Antibody Fv variants against a Bacillota cold shock protein

Target, cold shock protein from Bacillota: MTQGTVKWFNADKGFGFIEIEGGDDVFVHFSAIQGEGFKSLEEGQKVTFDIEQGQRGAQAANVHKA

Starting Fv, numbered sequentially along each chain (H: marks heavy-chain residues, L: light-chain residues, and target residues have no prefix): VH: QVQLVQSGAEVKKPGASVKVSCKASGYTFIRHDHNWMRQAPGQGLEWMGWIISIIDEIKYADKFQGRVTFTLDTSISTAYMELSRLRSDDTAVYYCAREANSDTNEFDYWGQGTLVTVSS VL: DVVMTQSPLSLPVTLGQPASISCRSSQSLLNGNGYNRLHWYLQKPGQSPQLLIYKGSERFSGVPDRFSGSGSGTDFTLKISRVEAEDVGVYYCMQANIDGATFGQGTKLEIK

Predicted structure:
Amino acid sequence: MTQGTVKWFNADKGFGFIEIEGGDDVFVHFSAIQGEGFKSLEEGQKVTFDIEQGQRGAQAANVHKA
Amino acid sequence: QVQLVQSGAEVKKPGASVKVSCKASGYTFIRHDHNWMRQAPGQGLEWMGWIISIIDEIKYADKFQGRVTFTLDTSISTAYMELSRLRSDDTAVYYCAREANSDTNEFDYWGQGTLVTVSS
Amino acid sequence: DVVMTQSPLSLPVTLGQPASISCRSSQSLLNGNGYNRLHWYLQKPGQSPQLLIYKGSERFSGVPDRFSGSGSGTDFTLKISRVEAEDVGVYYCMQANIDGATFGQGTKLEIK
Repeated sequence: MTQGTVKWFNADKGFGFIEIEGGDDVFVHFSAIQGEGFKSLEEGQKVTFDIEQGQRGAQAANVHKA
Repeated sequence: QVQLVQSGAEVKKPGASVKVSCKASGYTFIRHDHNWMRQAPGQGLEWMGWIISIIDEIKYADKFQGRVTFTLDTSISTAYMELSRLRSDDTAVYYCAREANSDTNEFDYWGQGTLVTVSS
Repeated sequence: DVVMTQSPLSLPVTLGQPASISCRSSQSLLNGNGYNRLHWYLQKPGQSPQLLIYKGSERFSGVPDRFSGSGSGTDFTLKISRVEAEDVGVYYCMQANIDGATFGQGTKLEIK
């Protein structure tokens, strides 16, 4: 489980990137966002997540808003 | 430095196809969306569509649906636009542009343009 | 479909004088986060367009502070406080969303 801060998220396109300490930014798709309500993130939002390796680099899974 | 370098000018006959390349440098290619525009001589800018490499999705403007194809070669950080069944009114400068990493979709860097002339 | 309307379409200006360009959208350009999806570009003679102002009011890197943007929702204005010779060209407003992008008709700024 990793902690990070949402760098940016484009709600219309349904993806963005999460900034983590000591690593490259992590891609996040809206479908990885857990919990009830609107599946979107805001710049500066604190999150916890798992990192998976995808074809296009690291991506977030099981993203929870902190 | 962010840079987009497009292929050179082309002269085509009606009914042919053209493929314009757009080679990116100075940024992580797959993390940015790319848009294509054109500008007929003396006219305004016209959006042709976008390609989003990170989610592997494409949208074509309705006007070009069925005649335009966007592709990527991520191994050489290059986007391509192919326009088929060319007509004389396809004569224009074609531009690629990088979309900023934001929720407002601005095109922050543009290629130098590729003149495509369609004449019989 | 979003319609973008610029005025004026031709703008002759005396060096050192202010200039103002209007852009109106047929639909609100505010996104769900309260940001305007309205951007201004300058196309200098013989060049590709370059970003000047994004989000309606934010200057892009390297853009002189004599350029400013204002407005929200449907009505936007680009102002140049003191026109210089290098400001000659065609100014476009643009909206962009998931469904695509729409440019205004352009405003040709010339020194008279």

Nothing here was measured: all structures and effects on binding are a model's predictions.

1. What is the consequence of L:p.Asn33Ile for binding the target? Prediction: Essentially unaltered binding. In CDR-L1, L:Asn33 only grazes the target's Phe9 and Glu42. Isoleucine rests against Glu42, while elsewhere H:Arg31 stops packing against Asp25. The exchange brings no clear advantage, so the starting design remains the current lead.

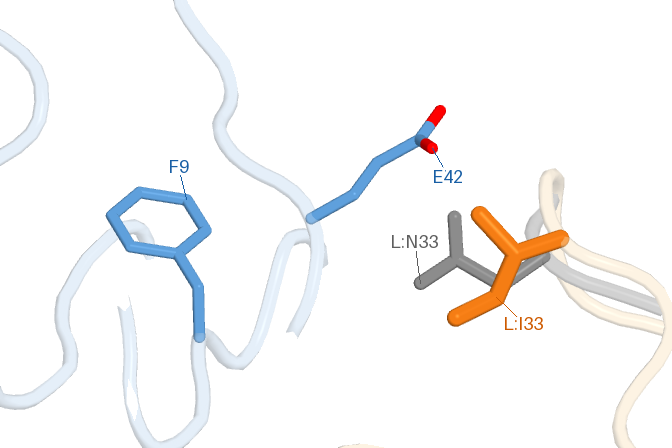
L:p.Asn33Ile near Phe9 and Glu42, with the old side chain in gray, the new one in orange and target residues in blue. These views use one predicted model apiece and draw its polar contacts as dashes; the description keeps to bonds found in a majority of the models.

2. Is H:p.Ile54Thr better, worse or the same as the current lead? Prediction: Worse. H:Ile54 in CDR-H2 lies against Phe15, Phe27 and Arg56. With threonine, the model cannot place the antibody reliably. The two phenylalanines form a hydrophobic surface on the target's strands, which a smaller, more polar side chain probably covers poorly.

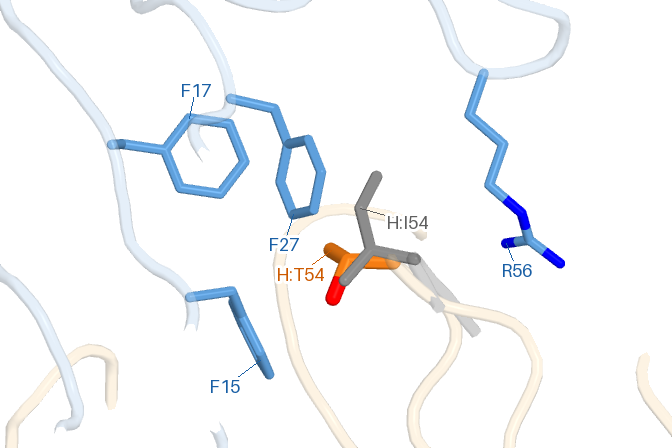
H:p.Ile54Thr with the target's Phe15, Phe17, Phe27 and Arg56.

3. Is binding gained or reduced with H:p.Thr104Asn? Prediction: Neither; it is about unchanged. H:Thr104 in CDR-H3 merely brushes Asn10, and asparagine makes no lasting contact. H:Ile54 picks up Phe17, but the H:Arg31 salt bridge to Asp25 and the backbone hydrogen bond between H:Ser102 and Asn10 disappear. The mutated position itself seems to contribute little.

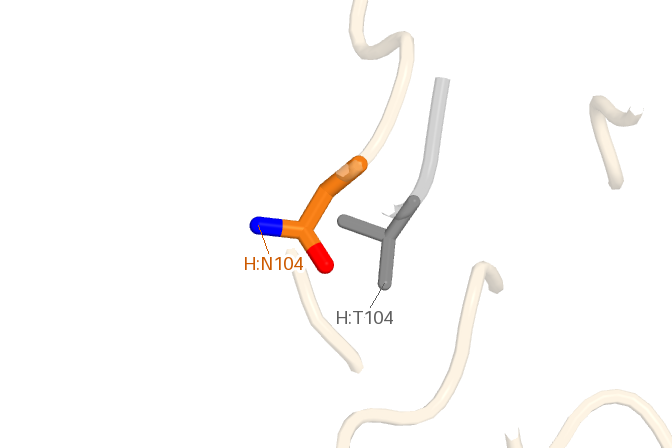
H:p.Thr104Asn, with no target residue near enough to be shown.

4. How does H:p.Arg31Tyr affect binding? Prediction: Binding stays much the same. H:Arg31 in CDR-H1 packs against Phe17 and Asp25 and forms a salt bridge with the latter, but also sits near the positive Lys7. Tyrosine keeps only the Phe17 contact. Relief of the repulsion may offset the lost salt bridge.

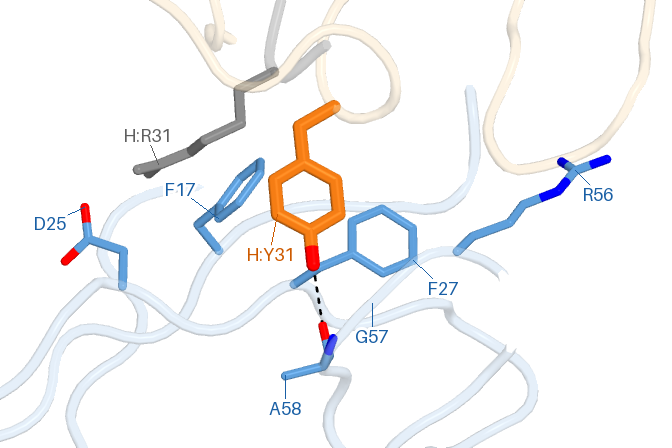
H:p.Arg31Tyr among target residues including Phe17, Asp25, Phe27 and Arg56.

5. Does L:p.Asn33Ser fare better, worse or the same as the current lead? Prediction: About the same. Serine gives up the faint CDR-L1 contacts with Phe9 and Glu42, and H:Arg31 again loses its packing against Asp25. Since both isoleucine and serine are tolerated, little appears to depend on this side chain.

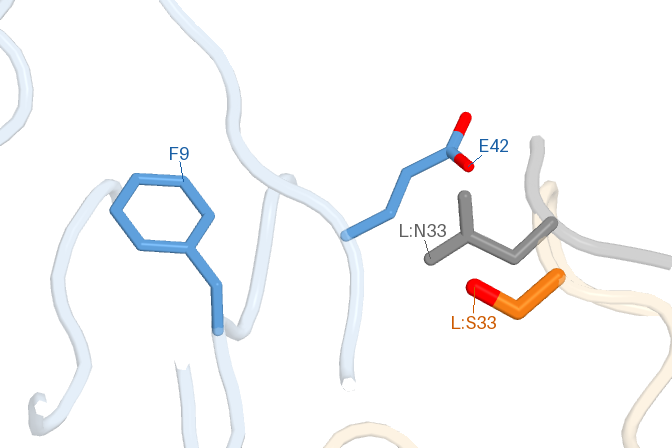
L:p.Asn33Ser with the target's Phe9 and Glu42.

6. Does H:p.Ile55Pro raise or reduce binding? Prediction: It reduces it. H:Ile55 in CDR-H2 covers Phe15 and Phe27, and the proline candidate yields no dependable binding geometry. Although nonpolar, proline has a short reach and restricts the backbone, so it may both uncover the rings and distort the loop.

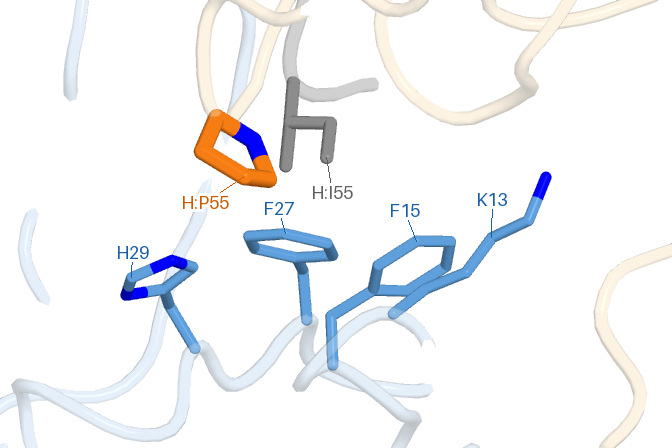
H:p.Ile55Pro with the target's Lys13, Phe15, Phe27 and His29.

7. What does L:p.Ile98Pro mean for binding? Prediction: Little change. L:Ile98 in CDR-L3 leans on Asp12 and Lys13 in a target loop, whereas proline reaches only Asp12. Packing against Lys13 from this position therefore looks dispensable.

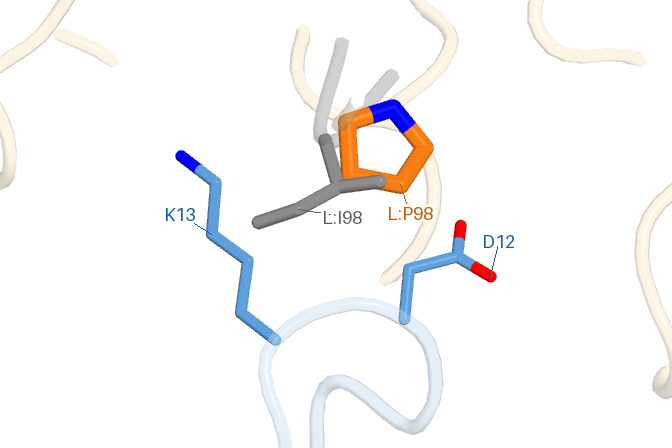
L:p.Ile98Pro with the target's Asp12 and Lys13.

8. Is the H:p.Arg31Gly candidate better, worse or the same as the current lead? Prediction: Worse. Glycine removes the CDR-H1 side chain that meets Phe17 and Asp25, and the modelled complex becomes uncertain. Tyrosine manages without the salt bridge, so lost cover over Phe17 or a more flexible loop is the likelier cause.

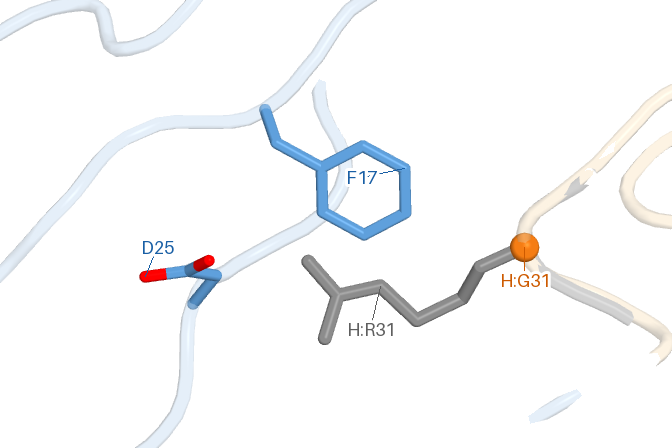
H:p.Arg31Gly with the target's Phe17 and Asp25.

9. Is binding gained or reduced with H:p.Arg31Trp? Prediction: Neither, to any clear degree. Tryptophan preserves the Phe17 contact while shedding both the attraction to Asp25 and the repulsion from Lys7. In CDR-H2, H:Ile54 gains a backbone hydrogen bond to Arg56 and H:Ile55 comes away from Phe27. The large ring seems to fit without adding much.

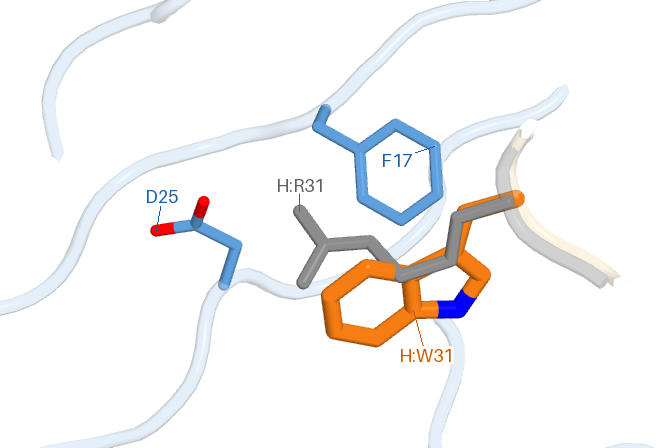
H:p.Arg31Trp with the target's Phe17 and Asp25.

10. What is the binding consequence of H:p.Arg31Leu? Prediction: Largely unaltered binding. Of arginine's contacts, leucine too retains only Phe17. Taken together, the four replacements suggest that this position needs enough side chain to reach that ring, with neither charge nor aromaticity required.

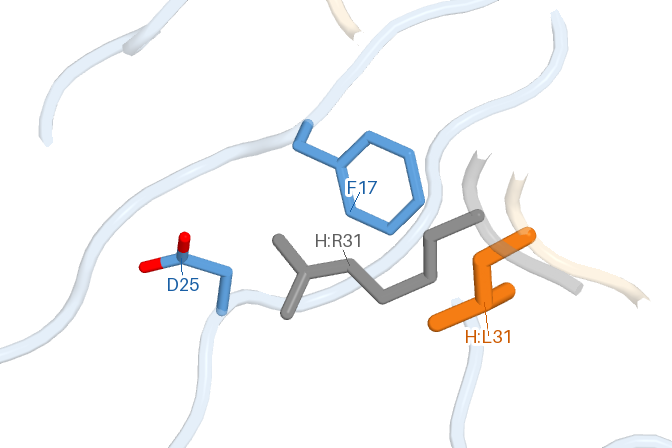
H:p.Arg31Leu with the target's Phe17 and Asp25.

11. How does L:p.Ile98Thr compare with the current lead? Prediction: About the same. Threonine, branched like isoleucine, still sits against Asp12 and Lys13. Packing is lost between H:Arg31 and Asp25 and between H:Ile54 and Phe15, at no evident cost. Adding a hydroxyl beside the charged target loop appears to offer no benefit.

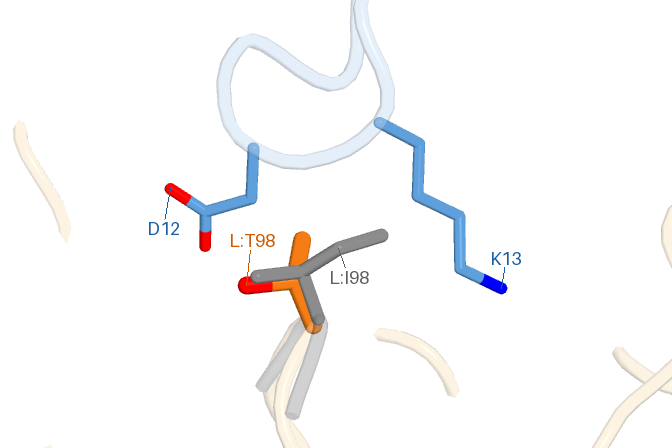
L:p.Ile98Thr with the target's Asp12 and Lys13.

12. Is binding gained or reduced with H:p.Asn101Glu? Prediction: Gained. H:Asn101 in CDR-H3 packs against Trp8. Glutamate keeps that packing and adds a hydrogen bond, plausibly because its longer side chain brings a strong acceptor to the indole NH. This appears to outweigh the loss of the H:Asp103 contact with Asn10. The candidate becomes the current lead.

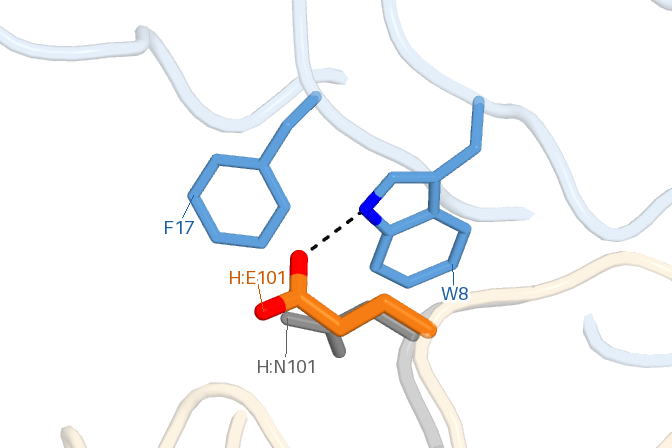
H:p.Asn101Glu with the target's Trp8 and Phe17.

13. How does L:p.Ile98Ala affect binding? Prediction: Enhanced binding. Alanine keeps the CDR-L3 contact with Asp12 and releases Lys13. Around it, H:Trp50 now packs against Lys13, H:Asn105 hydrogen-bonds to Asp12, and L:Arg37 adds packing to its salt bridge with Asp12. A small side chain may let the target loop settle closer. Proline also releases Lys13 but brings no gain, perhaps because of its rigid ring, though it was tried on an earlier lead. The alanine is carried forward.

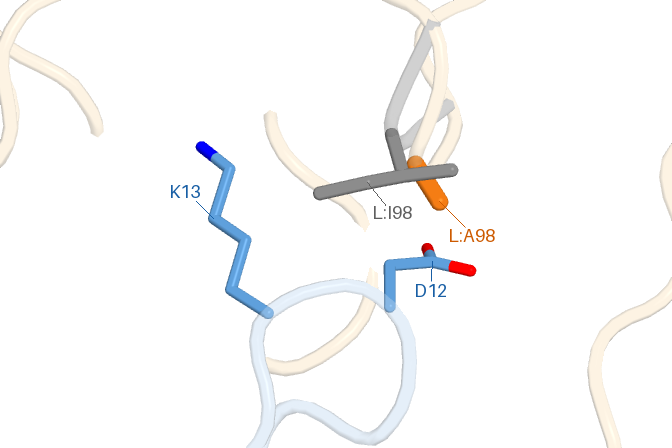
L:p.Ile98Ala with the target's Asp12 and Lys13.

14. Is H:p.Ser102Leu better, worse or the same as the current lead? Prediction: Worse. H:Ser102 in CDR-H3 shares a backbone hydrogen bond with Asn10. Leucine loses it and only skims Trp8 and Asn10. Its bulk probably keeps the loop from approaching closely enough to form the bond.

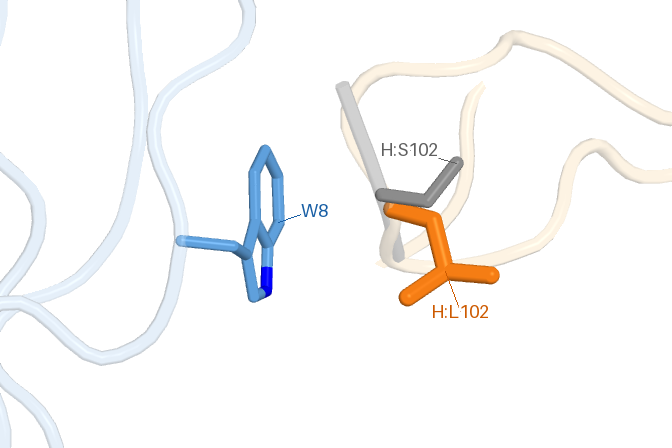
H:p.Ser102Leu with the target's Trp8.

15. Does binding rise or fall with H:p.Glu99Gly + L:p.Gly32Arg? Prediction: It rises. In CDR-H3, glycine gives up the H:Glu99 salt bridge to Lys13 and has no stable contact of its own, while H:Asn105 gains a hydrogen bond to that lysine. In CDR-L1, arginine reaches Phe38 from a position that previously had no steady partner, and its long, flat-ended side chain is generally well suited to aromatic rings. Neither mutation is tried alone, so the gain cannot be assigned to either. Both enter the current lead.

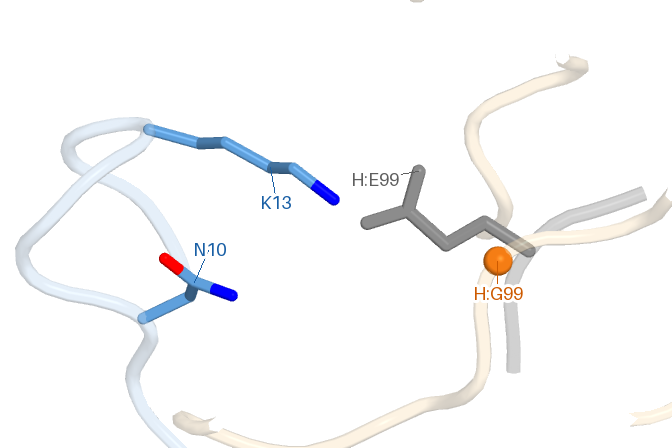
H:p.Glu99Gly with the target's Asn10 and Lys13.

16. What is the binding consequence of H:p.Ser102Pro? Prediction: Greatly reduced binding. Proline trades the backbone hydrogen bond with Asn10 for packing against Trp8 and Phe15, and the antibody shifts on the target. Lys13 loses its salt bridge to H:Asp33 and its contact with H:Trp50. It instead meets H:Ile55, pairs with H:Glu57 and lies near the like-charged H:Lys59. H:Arg31 also stops packing against Asp25. As with leucine, the missing hydrogen bond may matter, here probably compounded by a reshaped CDR-H3.

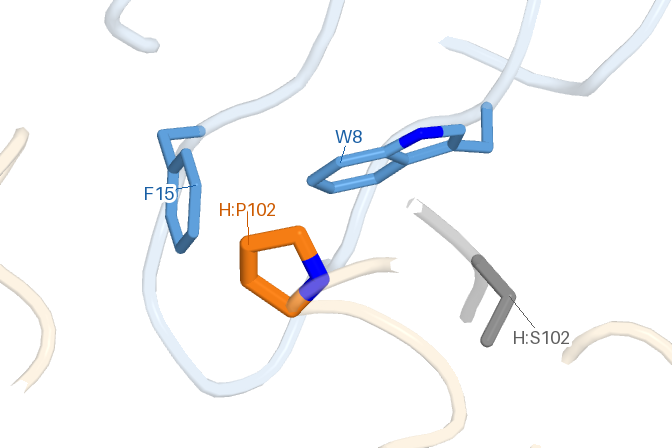
H:p.Ser102Pro with the target's Trp8 and Phe15, the old binder superimposed on the new pose.

17. Does H:p.Glu101Ile fare better, worse or the same as the current lead? Prediction: Far worse. Isoleucine still lies against Trp8, but its side chain cannot hydrogen-bond. H:Arg31 also loses its packing against Asp25 and its proximity to Lys7. Asparagine, glutamate and isoleucine all touch Trp8, so glutamate's advantage most likely comes from its hydrogen bond, perhaps helped by its charge.

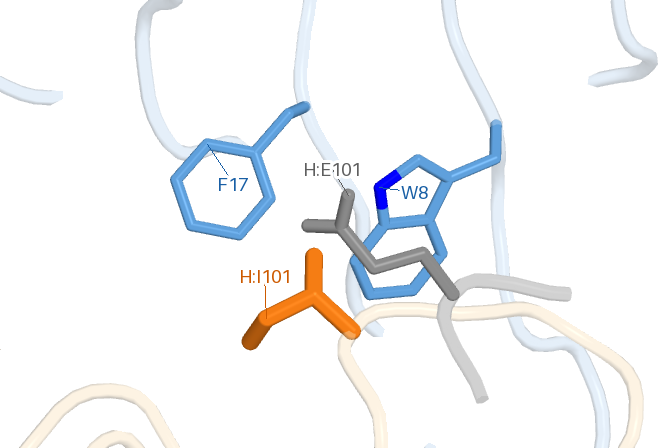
H:p.Glu101Ile with the target's Trp8 and Phe17.

18. Is binding gained or reduced with H:p.Ser53Trp? Prediction: Gained. H:Ser53 in CDR-H2 holds Arg56 through a backbone hydrogen bond alone. Tryptophan keeps the bond and also packs against the arginine, as H:Asp56 now does too. A broad, electron-rich ring is a good partner for a positive guanidinium group, which may explain the improvement. The mutation is kept.

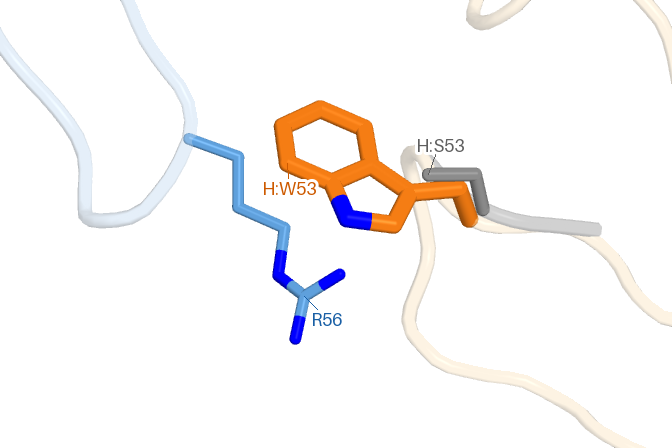
H:p.Ser53Trp with the target's Arg56.

The best design overall carries H:p.Ser53Trp + H:p.Glu99Gly + H:p.Asn101Glu + L:p.Gly32Arg + L:p.Ile98Ala. It is predicted to bind far better than the starting Fv, and its interface is modelled with confidence.

Final sequence: VH: QVQLVQSGAEVKKPGASVKVSCKASGYTFIRHDHNWMRQAPGQGLEWMGWIIWIIDEIKYADKFQGRVTFTLDTSISTAYMELSRLRSDDTAVYYCARGAESDTNEFDYWGQGTLVTVSS VL: DVVMTQSPLSLPVTLGQPASISCRSSQSLLNRNGYNRLHWYLQKPGQSPQLLIYKGSERFSGVPDRFSGSGSGTDFTLKISRVEAEDVGVYYCMQANADGATFGQGTKLEIK

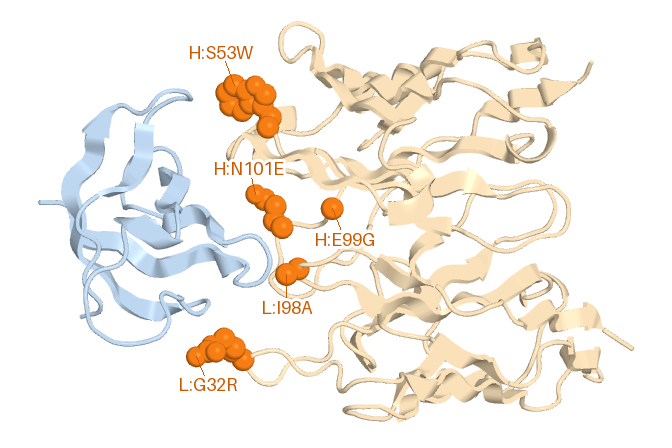
The whole final complex, with the target in pale blue, the binder in pale orange and side chains that differ from the start as orange spheres.

What does this target want from a binder? Over its aromatic strands, the predictions favor hydrophobic cover: H:Ile52, H:Ile54 and H:Ile55 together span Phe15, Phe17 and Phe27, while heavy position 31 needs a side chain that reaches Phe17, whether arginine, tyrosine, tryptophan or leucine. Trp8 is best served by a residue that both packs and accepts a hydrogen bond, as H:Glu101 does. At Arg56, the favored arrangement combines the ring of H:Trp53 with the negative charge of H:Asp56.

Around Asn10, Asp12 and Lys13, the predictions favor a close, largely polar fit. H:Ser102 and H:Asn105 supply hydrogen bonds, H:Asp33 and L:Arg37 supply complementary charges, and the small L:Ala98 appears to leave room for H:Trp50 to meet Lys13. L:Arg32, which reaches Phe38, is supported only in combination with H:Gly99. Light position 33 and heavy position 104 are indifferent to the replacements tried. The predictions argue against glycine at heavy position 31, a small polar residue in place of H:Ile54, proline in place of H:Ile55, bulk or proline in place of H:Ser102, and a purely hydrophobic replacement for H:Glu101.